# Fitting a nanobody to a DUF6968 protein

The target is a DUF6968 domain-containing protein from the bacterial family Xanthomonadaceae. The site spans several strands, the helices beside them and nearby loops.

Target sequence: MTERIAERSLQYAVRGGGQRKDLVIRIFSPFIVPVGSVNFEVDGVVAGCRWELEGLPEKVSDTTYGADSVQALQLAANIDGVLAALRDKYDFYFRSGEPYFED

Starting nanobody: QVQLQESGGGLEQAGDSLRLSCAASGLTSSDFTMGWFRQAPGKEREFVAYIRWFDGFTYYTNSVKGRFTISRDNAKNTVYLQMNSLKPEDTAVYYCARSDVLSSLTLEPLYSYWGQGTQVTVSS

Computed backbone of the complex, before any changes:
Amino acid sequence: MTERIAERSLQYAVRGGGQRKDLVIRIFSPFIVPVGSVNFEVDGVVAGCRWELEGLPEKVSDTTYGADSVQALQLAANIDGVLAALRDKYDFYFRSGEPYFED
Amino acid sequence: QVQLQESGGGLEQAGDSLRLSCAASGLTSSDFTMGWFRQAPGKEREFVAYIRWFDGFTYYTNSVKGRFTISRDNAKNTVYLQMNSLKPEDTAVYYCARSDVLSSLTLEPLYSYWGQGTQVTVSS
Repeated sequence: MTERIAERSLQYAVRGGGQRKDLVIRIFSPFIVPVGSVNFEVDGVVAGCRWELEGLPEKVSDTTYGADSVQALQLAANIDGVLAALRDKYDFYFRSGEPYFED
Repeated sequence: QVQLQESGGGLEQAGDSLRLSCAASGLTSSDFTMGWFRQAPGKEREFVAYIRWFDGFTYYTNSVKGRFTISRDNAKNTVYLQMNSLKPEDTAVYYCARSDVLSSLTLEPLYSYWGQGTQVTVSS
């Protein structure tokens, strides 16, 4: 059973002058992947770490896998990378109103 | 810039095998994920498989497990999709894609680079 362990509240707007809306990013506790539960057999332990972006008009959530729980968490916690990949559709802001990315 | 070119599509009979290739250019690091997606007529494009470049980790959609294998050749900057035991429901245009987000696993919106697609048709 995974629990939320981290959260960040931001805002977004659809690119092209859309209305600002709330966005919540959540990261959940890493877990050890049971042997045989992944689509591909691997030697040794594999860990997973679930994350989600709530508030976008599309559901954006996934499980990131790593060689252990530390790596899975490190990779899943790259929320800036996820947001950057979505910048062709959205602009992101801190709740203070400042742009999240400095371009 | 990253450019992707699929090849290897064609007309096959059910039970046959086919290997798709995706030649990638402009790759300058190992911090990316390569994926295959497919779009059947009248349906939305769906995730098929991915391979994370730096460690080779692979993941598959349920309907292709045990039949399809994604692989890579680092020297040729090429990704392959080996499709065995083909079924008529595998008929689709297959797209190669790349994401620079290492946490990007199955989510189409996180893939920034796309090939033009290659048609696979499987007759019964």

Numbering is sequential along each chain, with no antibody scheme. At the start, the nanobody's CDR2 loop meets target Asn39 and Tyr65. Its CDR3 loop follows the target strand around Asp62 and reaches target Trp51, Leu75, Val82 and Leu86.

Each variant is made from, and compared with, the best design so far, called the parent. All structures and binding effects here come from computation, not experiment.

## CDR3 along the target's strands

Problem: What does S103N do in CDR3?

Solution: It is predicted to strengthen binding and becomes the parent. Serine only rests against target Thr64. Asparagine also hydrogen-bonds to the backbone of target Leu75, Ala76 and Asn78, while its own backbone bonds to target Trp51 and Thr64. The longer polar side chain may help bridge strand and helix in this parent.

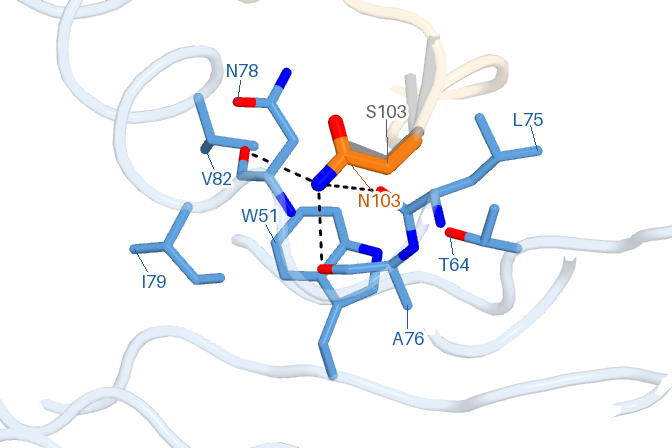
S103N near target Trp51, Thr64 and Asn78, with the old side chain gray, the new one orange and target residues blue. The close-ups each come from a single predicted structure, whose polar contacts are dashed; the text goes by what most predictions agree on, which may be fewer bonds.

Problem: How does F57Y in CDR2 fare with T106I and P109E in CDR3?

Solution: The variant greatly underperforms in silico. Isoleucine has no hydroxyl, and position 106 loses both side-chain and backbone hydrogen bonds to target Asp62. Binder Tyr57 trades target Phe40 for Val42 and Val45, and binder Glu109 brings a like charge near target Glu58. Any of these could contribute.

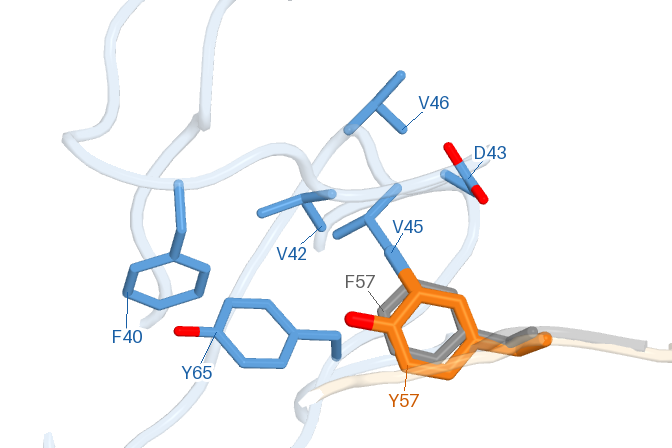
F57Y among target Phe40, Val42, Val45 and Tyr65.

Problem: What follows from V101T, L107M and L110S, all in CDR3?

Solution: By the model, this variant is far less likely to bind. Binder Thr101 keeps valine's contacts and Met107 adds some, but Ser110 only grazes the helix where leucine lay against target Val82, Ala85 and Leu86. Lost hydrophobic packing is a plausible cause, though it is not isolated.

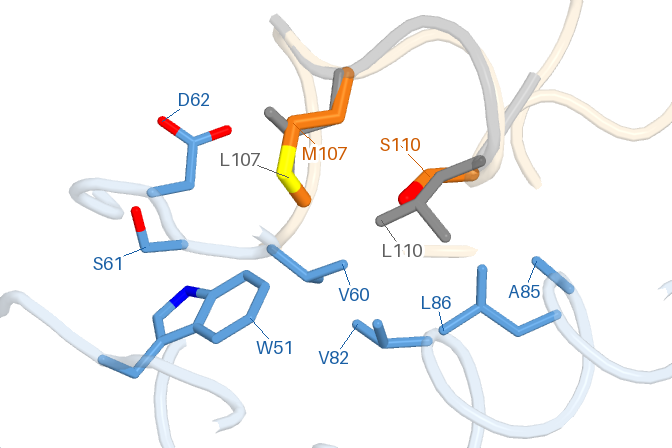
L107M and L110S near target Trp51, Val60, Val82 and Leu86.

Problem: What about R52K in CDR2 with S104D and L107I in CDR3?

Solution: Together they are predicted to weaken binding sharply. In the parent, Arg52 hydrogen-bonds to the backbone of target Tyr65, while the other positions touch target Trp51 and Val60. The variant cannot be placed reliably, so contacts cannot explain the result.

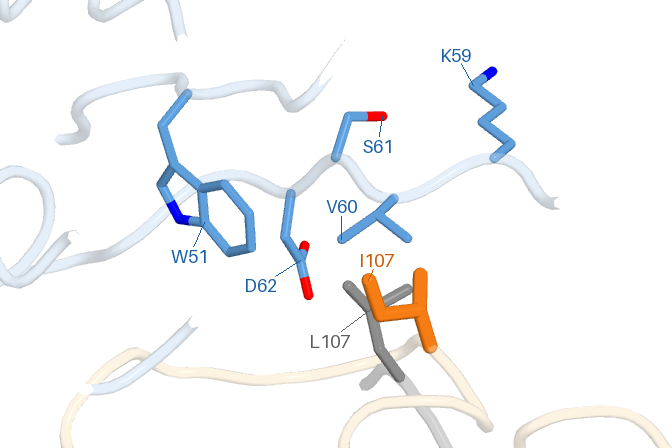
L107I with target Trp51, Val60 and Asp62.

Problem: How does the complex respond to Y59L in CDR2 plus N103F and S104M in CDR3?

Solution: The trio is predicted to destabilize it severely, and no dependable binding geometry emerges. Leucine removes the ring that met target Phe40 and Tyr65, phenylalanine cannot make asparagine's side-chain hydrogen bonds, and methionine adds bulk where serine met target Trp51. Their separate effects are unknown.

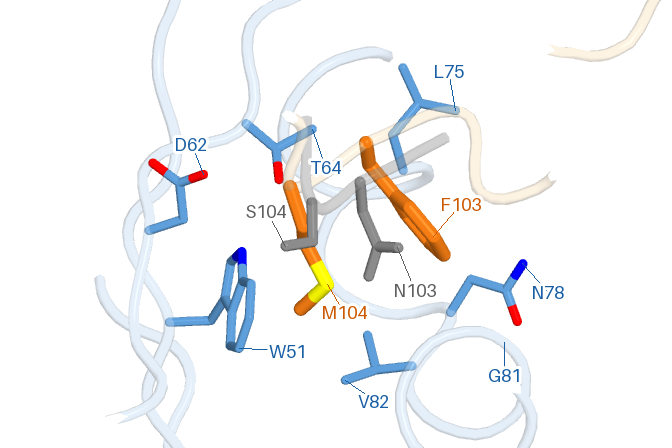
N103F and S104M with target Trp51, Thr64 and Asn78.

Problem: What does S104Y do alone?

Solution: It underperforms by a wide margin in silico. Tyrosine keeps serine's contact with target Trp51 and reaches target Ala76 and Val82, but binder Asn103 loses its backbone hydrogen bonds to target Trp51 and Thr64. The large ring seems to gain contacts at its neighbor's expense.

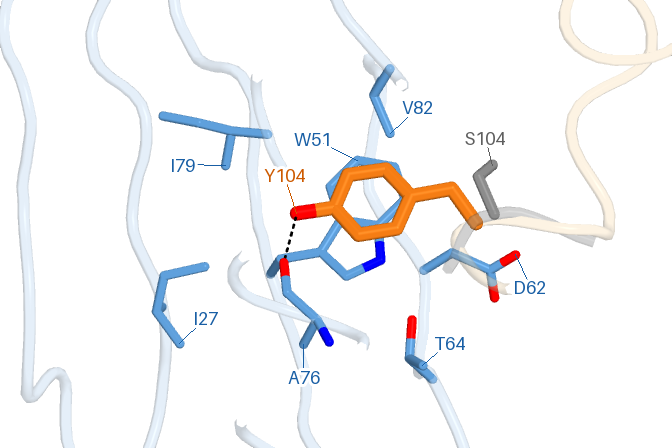
S104Y among target Trp51, Thr64, Ala76 and Val82.

## Around target Val60 and Tyr65

Problem: What happens when L107V shortens a CDR3 side chain?

Solution: The substitution is predicted to stabilize the complex and is kept. Like leucine, valine touches target Val60, but it also meets target Asp62, and binder Pro109 now contacts target Glu58. A compact hydrophobic residue may let the loop sit closer.

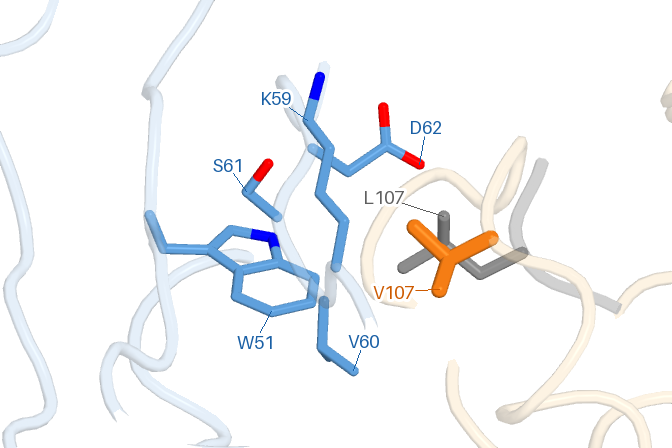
L107V beside target Val60 and Asp62.

Problem: How does S30D in CDR1 combine with S104N and P109I in CDR3?

Solution: The variant is more likely to bind, by the model, and all three carry forward. Proline touched target Glu58, and isoleucine also covers the hydrophobic target residues Val60 and Leu86. Binder Asp30 makes no lasting contact, and Asn104 gives up serine's contacts with target Thr63 and Thr64. The new packing is an attractive explanation, but the credit cannot be divided.

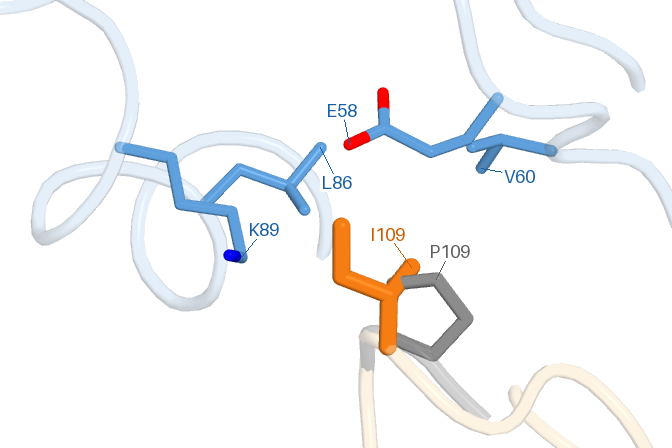
P109I among target Glu58, Val60, Leu86 and Lys89.

Problem: What is the effect of R52S in CDR2?

Solution: It is predicted to weaken binding greatly. Arginine's hydrogen bond to the backbone of target Tyr65 disappears, as do the backbone bonds from binder Asn103 to target Trp51 and Thr64. Serine is probably too short, and arginine may also brace CDR3.

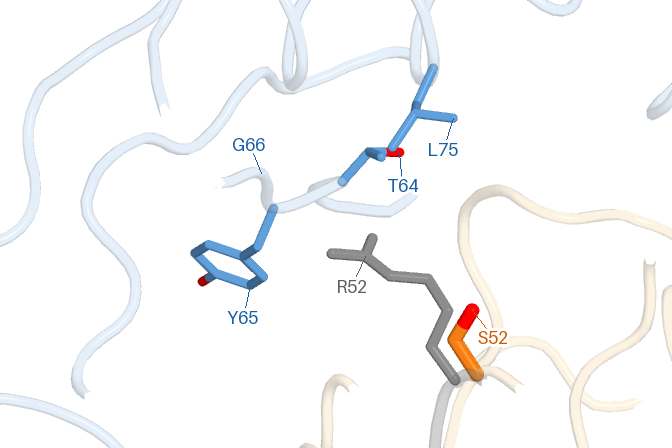
R52S near target Thr64, Tyr65 and Gly66.

Problem: Where does I109Y in CDR3 lead?

Solution: This variant underperforms heavily in silico. Tyrosine retains target Glu58 but loses Val60 and Leu86, and binder Val107 also leaves target Val60. The patch appears to fit a branched aliphatic side chain better than a long, flat one.

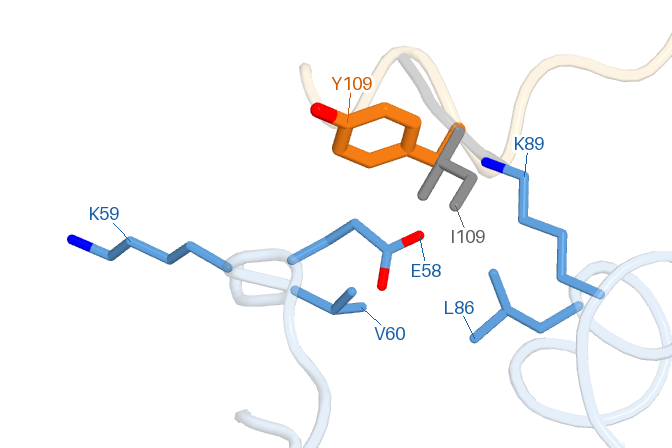
I109Y near target Glu58, Val60 and Leu86.

Problem: How does L105P in CDR3 compare?

Solution: It is predicted to destabilize the complex. Leucine lies against target Tyr65 and makes a backbone hydrogen bond to target Asp62. Proline does neither. It has no backbone NH and restricts the loop's shape, which probably suits strand pairing poorly.

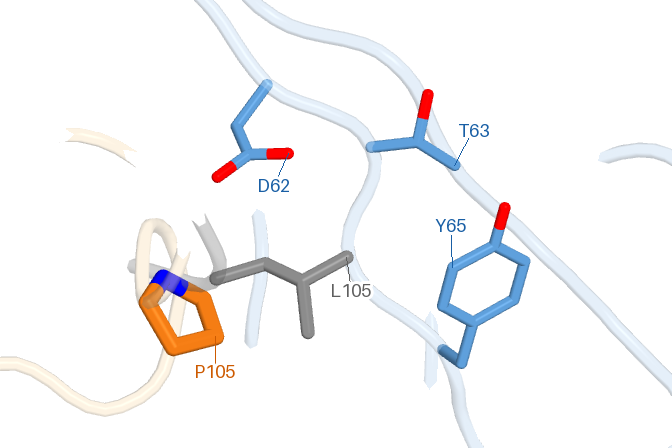
L105P beside target Asp62, Thr63 and Tyr65.

## The target's helices and their surroundings

Problem: What do T33G in CDR1 and S112K in CDR3 do together?

Solution: The pair outperforms the parent in silico and is retained. Serine had no stable partner, whereas lysine forms a salt bridge with target Asp88, rests on target Ala85 and hydrogen-bonds to its backbone. That likely helps, although binder Gly33, with no lasting contact, could act indirectly.

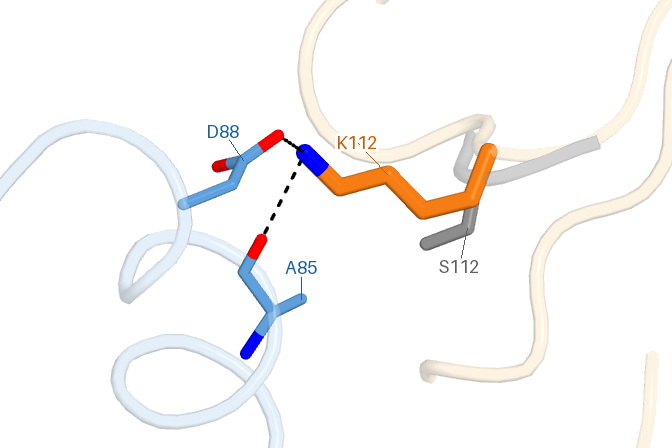
S112K with target Ala85 and Asp88.

Problem: What happens when N104D adds a charge to CDR3?

Solution: Predicted binding is about the same, and the parent stays. Asparagine only brushes target Trp51 and Asp62. Aspartate sits near that like-charged Asp62, but new hydrogen bonds from binder Asn103 to target Thr64 and Asn78 may offset the repulsion.

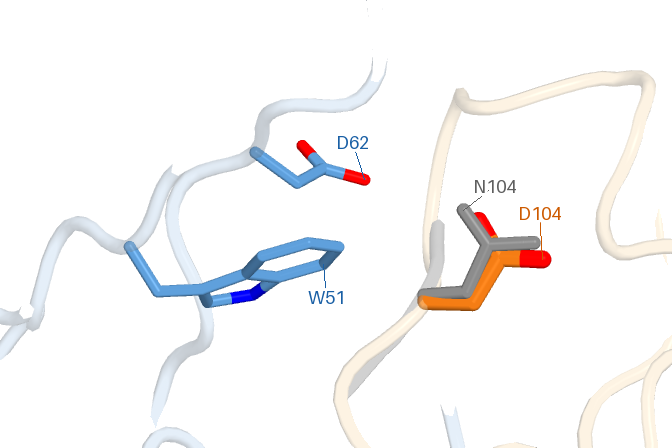
N104D near target Trp51 and Asp62.

Problem: What comes of F54Y in CDR2?

Solution: The variant roughly ties in silico and is not kept. Phenylalanine skims target Gln71, and tyrosine skims target Leu75 as well. The added hydroxyl seems to find little to do at this edge.

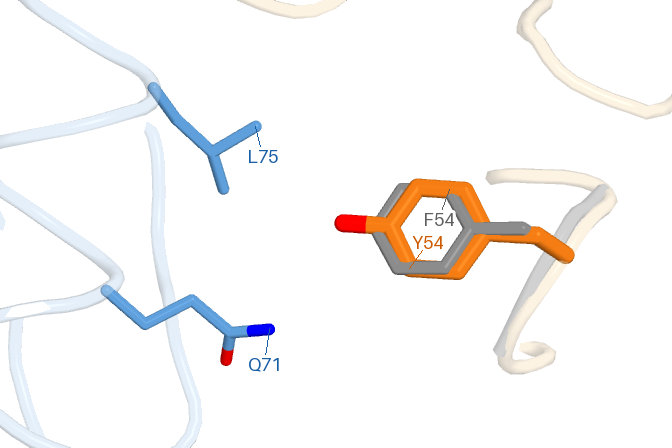
F54Y near target Gln71 and Leu75.

Problem: What results from F57I in CDR2 with T106N and I109N in CDR3?

Solution: The model makes this variant much less likely to bind. Binder Ile57 still meets target Phe40 and Tyr65, but binder Asn106 keeps only the backbone bond to target Asp62. Binder Asn109 trades packing, including against target Leu86, for hydrogen bonds to target Glu58 and Lys89. Such bonds compete with water and may be poor compensation.

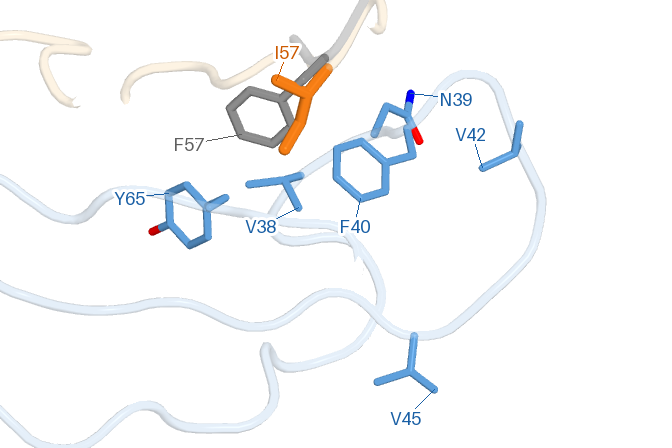
F57I among target Phe40, Val42 and Tyr65.

Problem: What does the reversal N103S do in the current parent?

Solution: Modelled binding hardly changes, and Asn103 stays. Serine keeps target Trp51 and Thr64 but loses Leu75, Ala76 and Asn78. The contacts do not explain why this costs so little. Asparagine's earlier advantage may depend on the surrounding sequence.

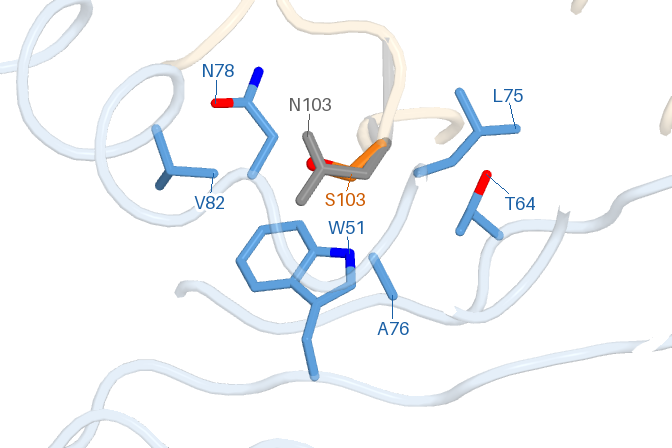
N103S near target Trp51, Thr64 and Asn78.

Problem: How do F54I and G56S in CDR2 fare with L110F in CDR3?

Solution: They are predicted to weaken binding. Neither new CDR2 residue holds a contact. Phenylalanine adds target Val60 and Ala85 to leucine's partners, but binder Val101 loses target Gly81 and binder Asn103 loses target Asn78. The ring may displace the loop, though the CDR2 changes could also matter.

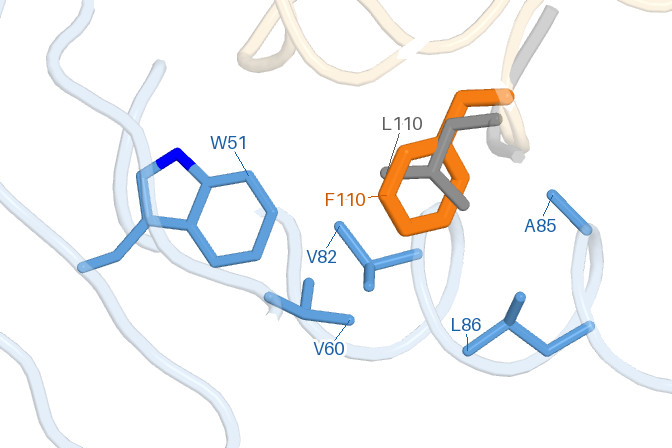
L110F among target Trp51, Val60, Val82 and Leu86.

Problem: What does L110R do alone?

Solution: It is predicted to destabilize the complex greatly, leaving no trustworthy placement. Leucine sits among target Trp51, Val82 and Leu86, and burying a charge in that hydrophobic patch is probably costly.

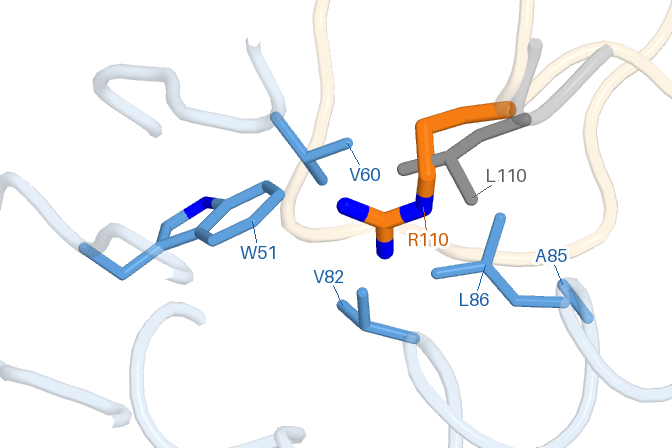
L110R overlaid on the parent's pose, with target Trp51, Val82 and Leu86.

## The whole interface

The best design is the T33G and S112K variant, which also carries S30D, S103N, S104N, L107V and P109I. By the model, it is far more likely to bind than the start, and its interface is confidently predicted.

Final nanobody: QVQLQESGGGLEQAGDSLRLSCAASGLTSDDFGMGWFRQAPGKEREFVAYIRWFDGFTYYTNSVKGRFTISRDNAKNTVYLQMNSLKPEDTAVYYCARSDVLNNLTVEILYKYWGQGTQVTVSS

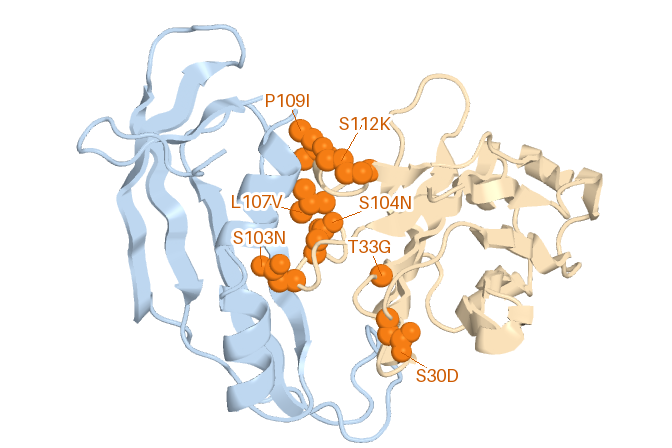
The final complex, with the target pale blue, the binder pale orange and side chains that differ from the start as orange spheres.

The predictions favor a CDR3 that follows the target's strand, with binder Leu105 and Thr106 hydrogen-bonded to target Asp62. Beside it, they favor modest aliphatic side chains, binder Val107, Ile109 and Leu110, over target Trp51, Val60, Val82 and Leu86. In CDR2 they favor the long reach of Arg52 to the backbone of target Tyr65, whose contacts with binder Phe57 and Tyr59 persist.

A positive binder residue at 112, facing target Asp88, looks useful, though it is never tested alone. Binder position 103 accepts a small polar residue, either asparagine or serine in the final setting.

On the binder, the predictions argue against serine at 52, proline at 105, tyrosine at 104 or 109, and arginine at 110. They also caution against added bulk that wins contacts for one residue while costing its neighbors theirs.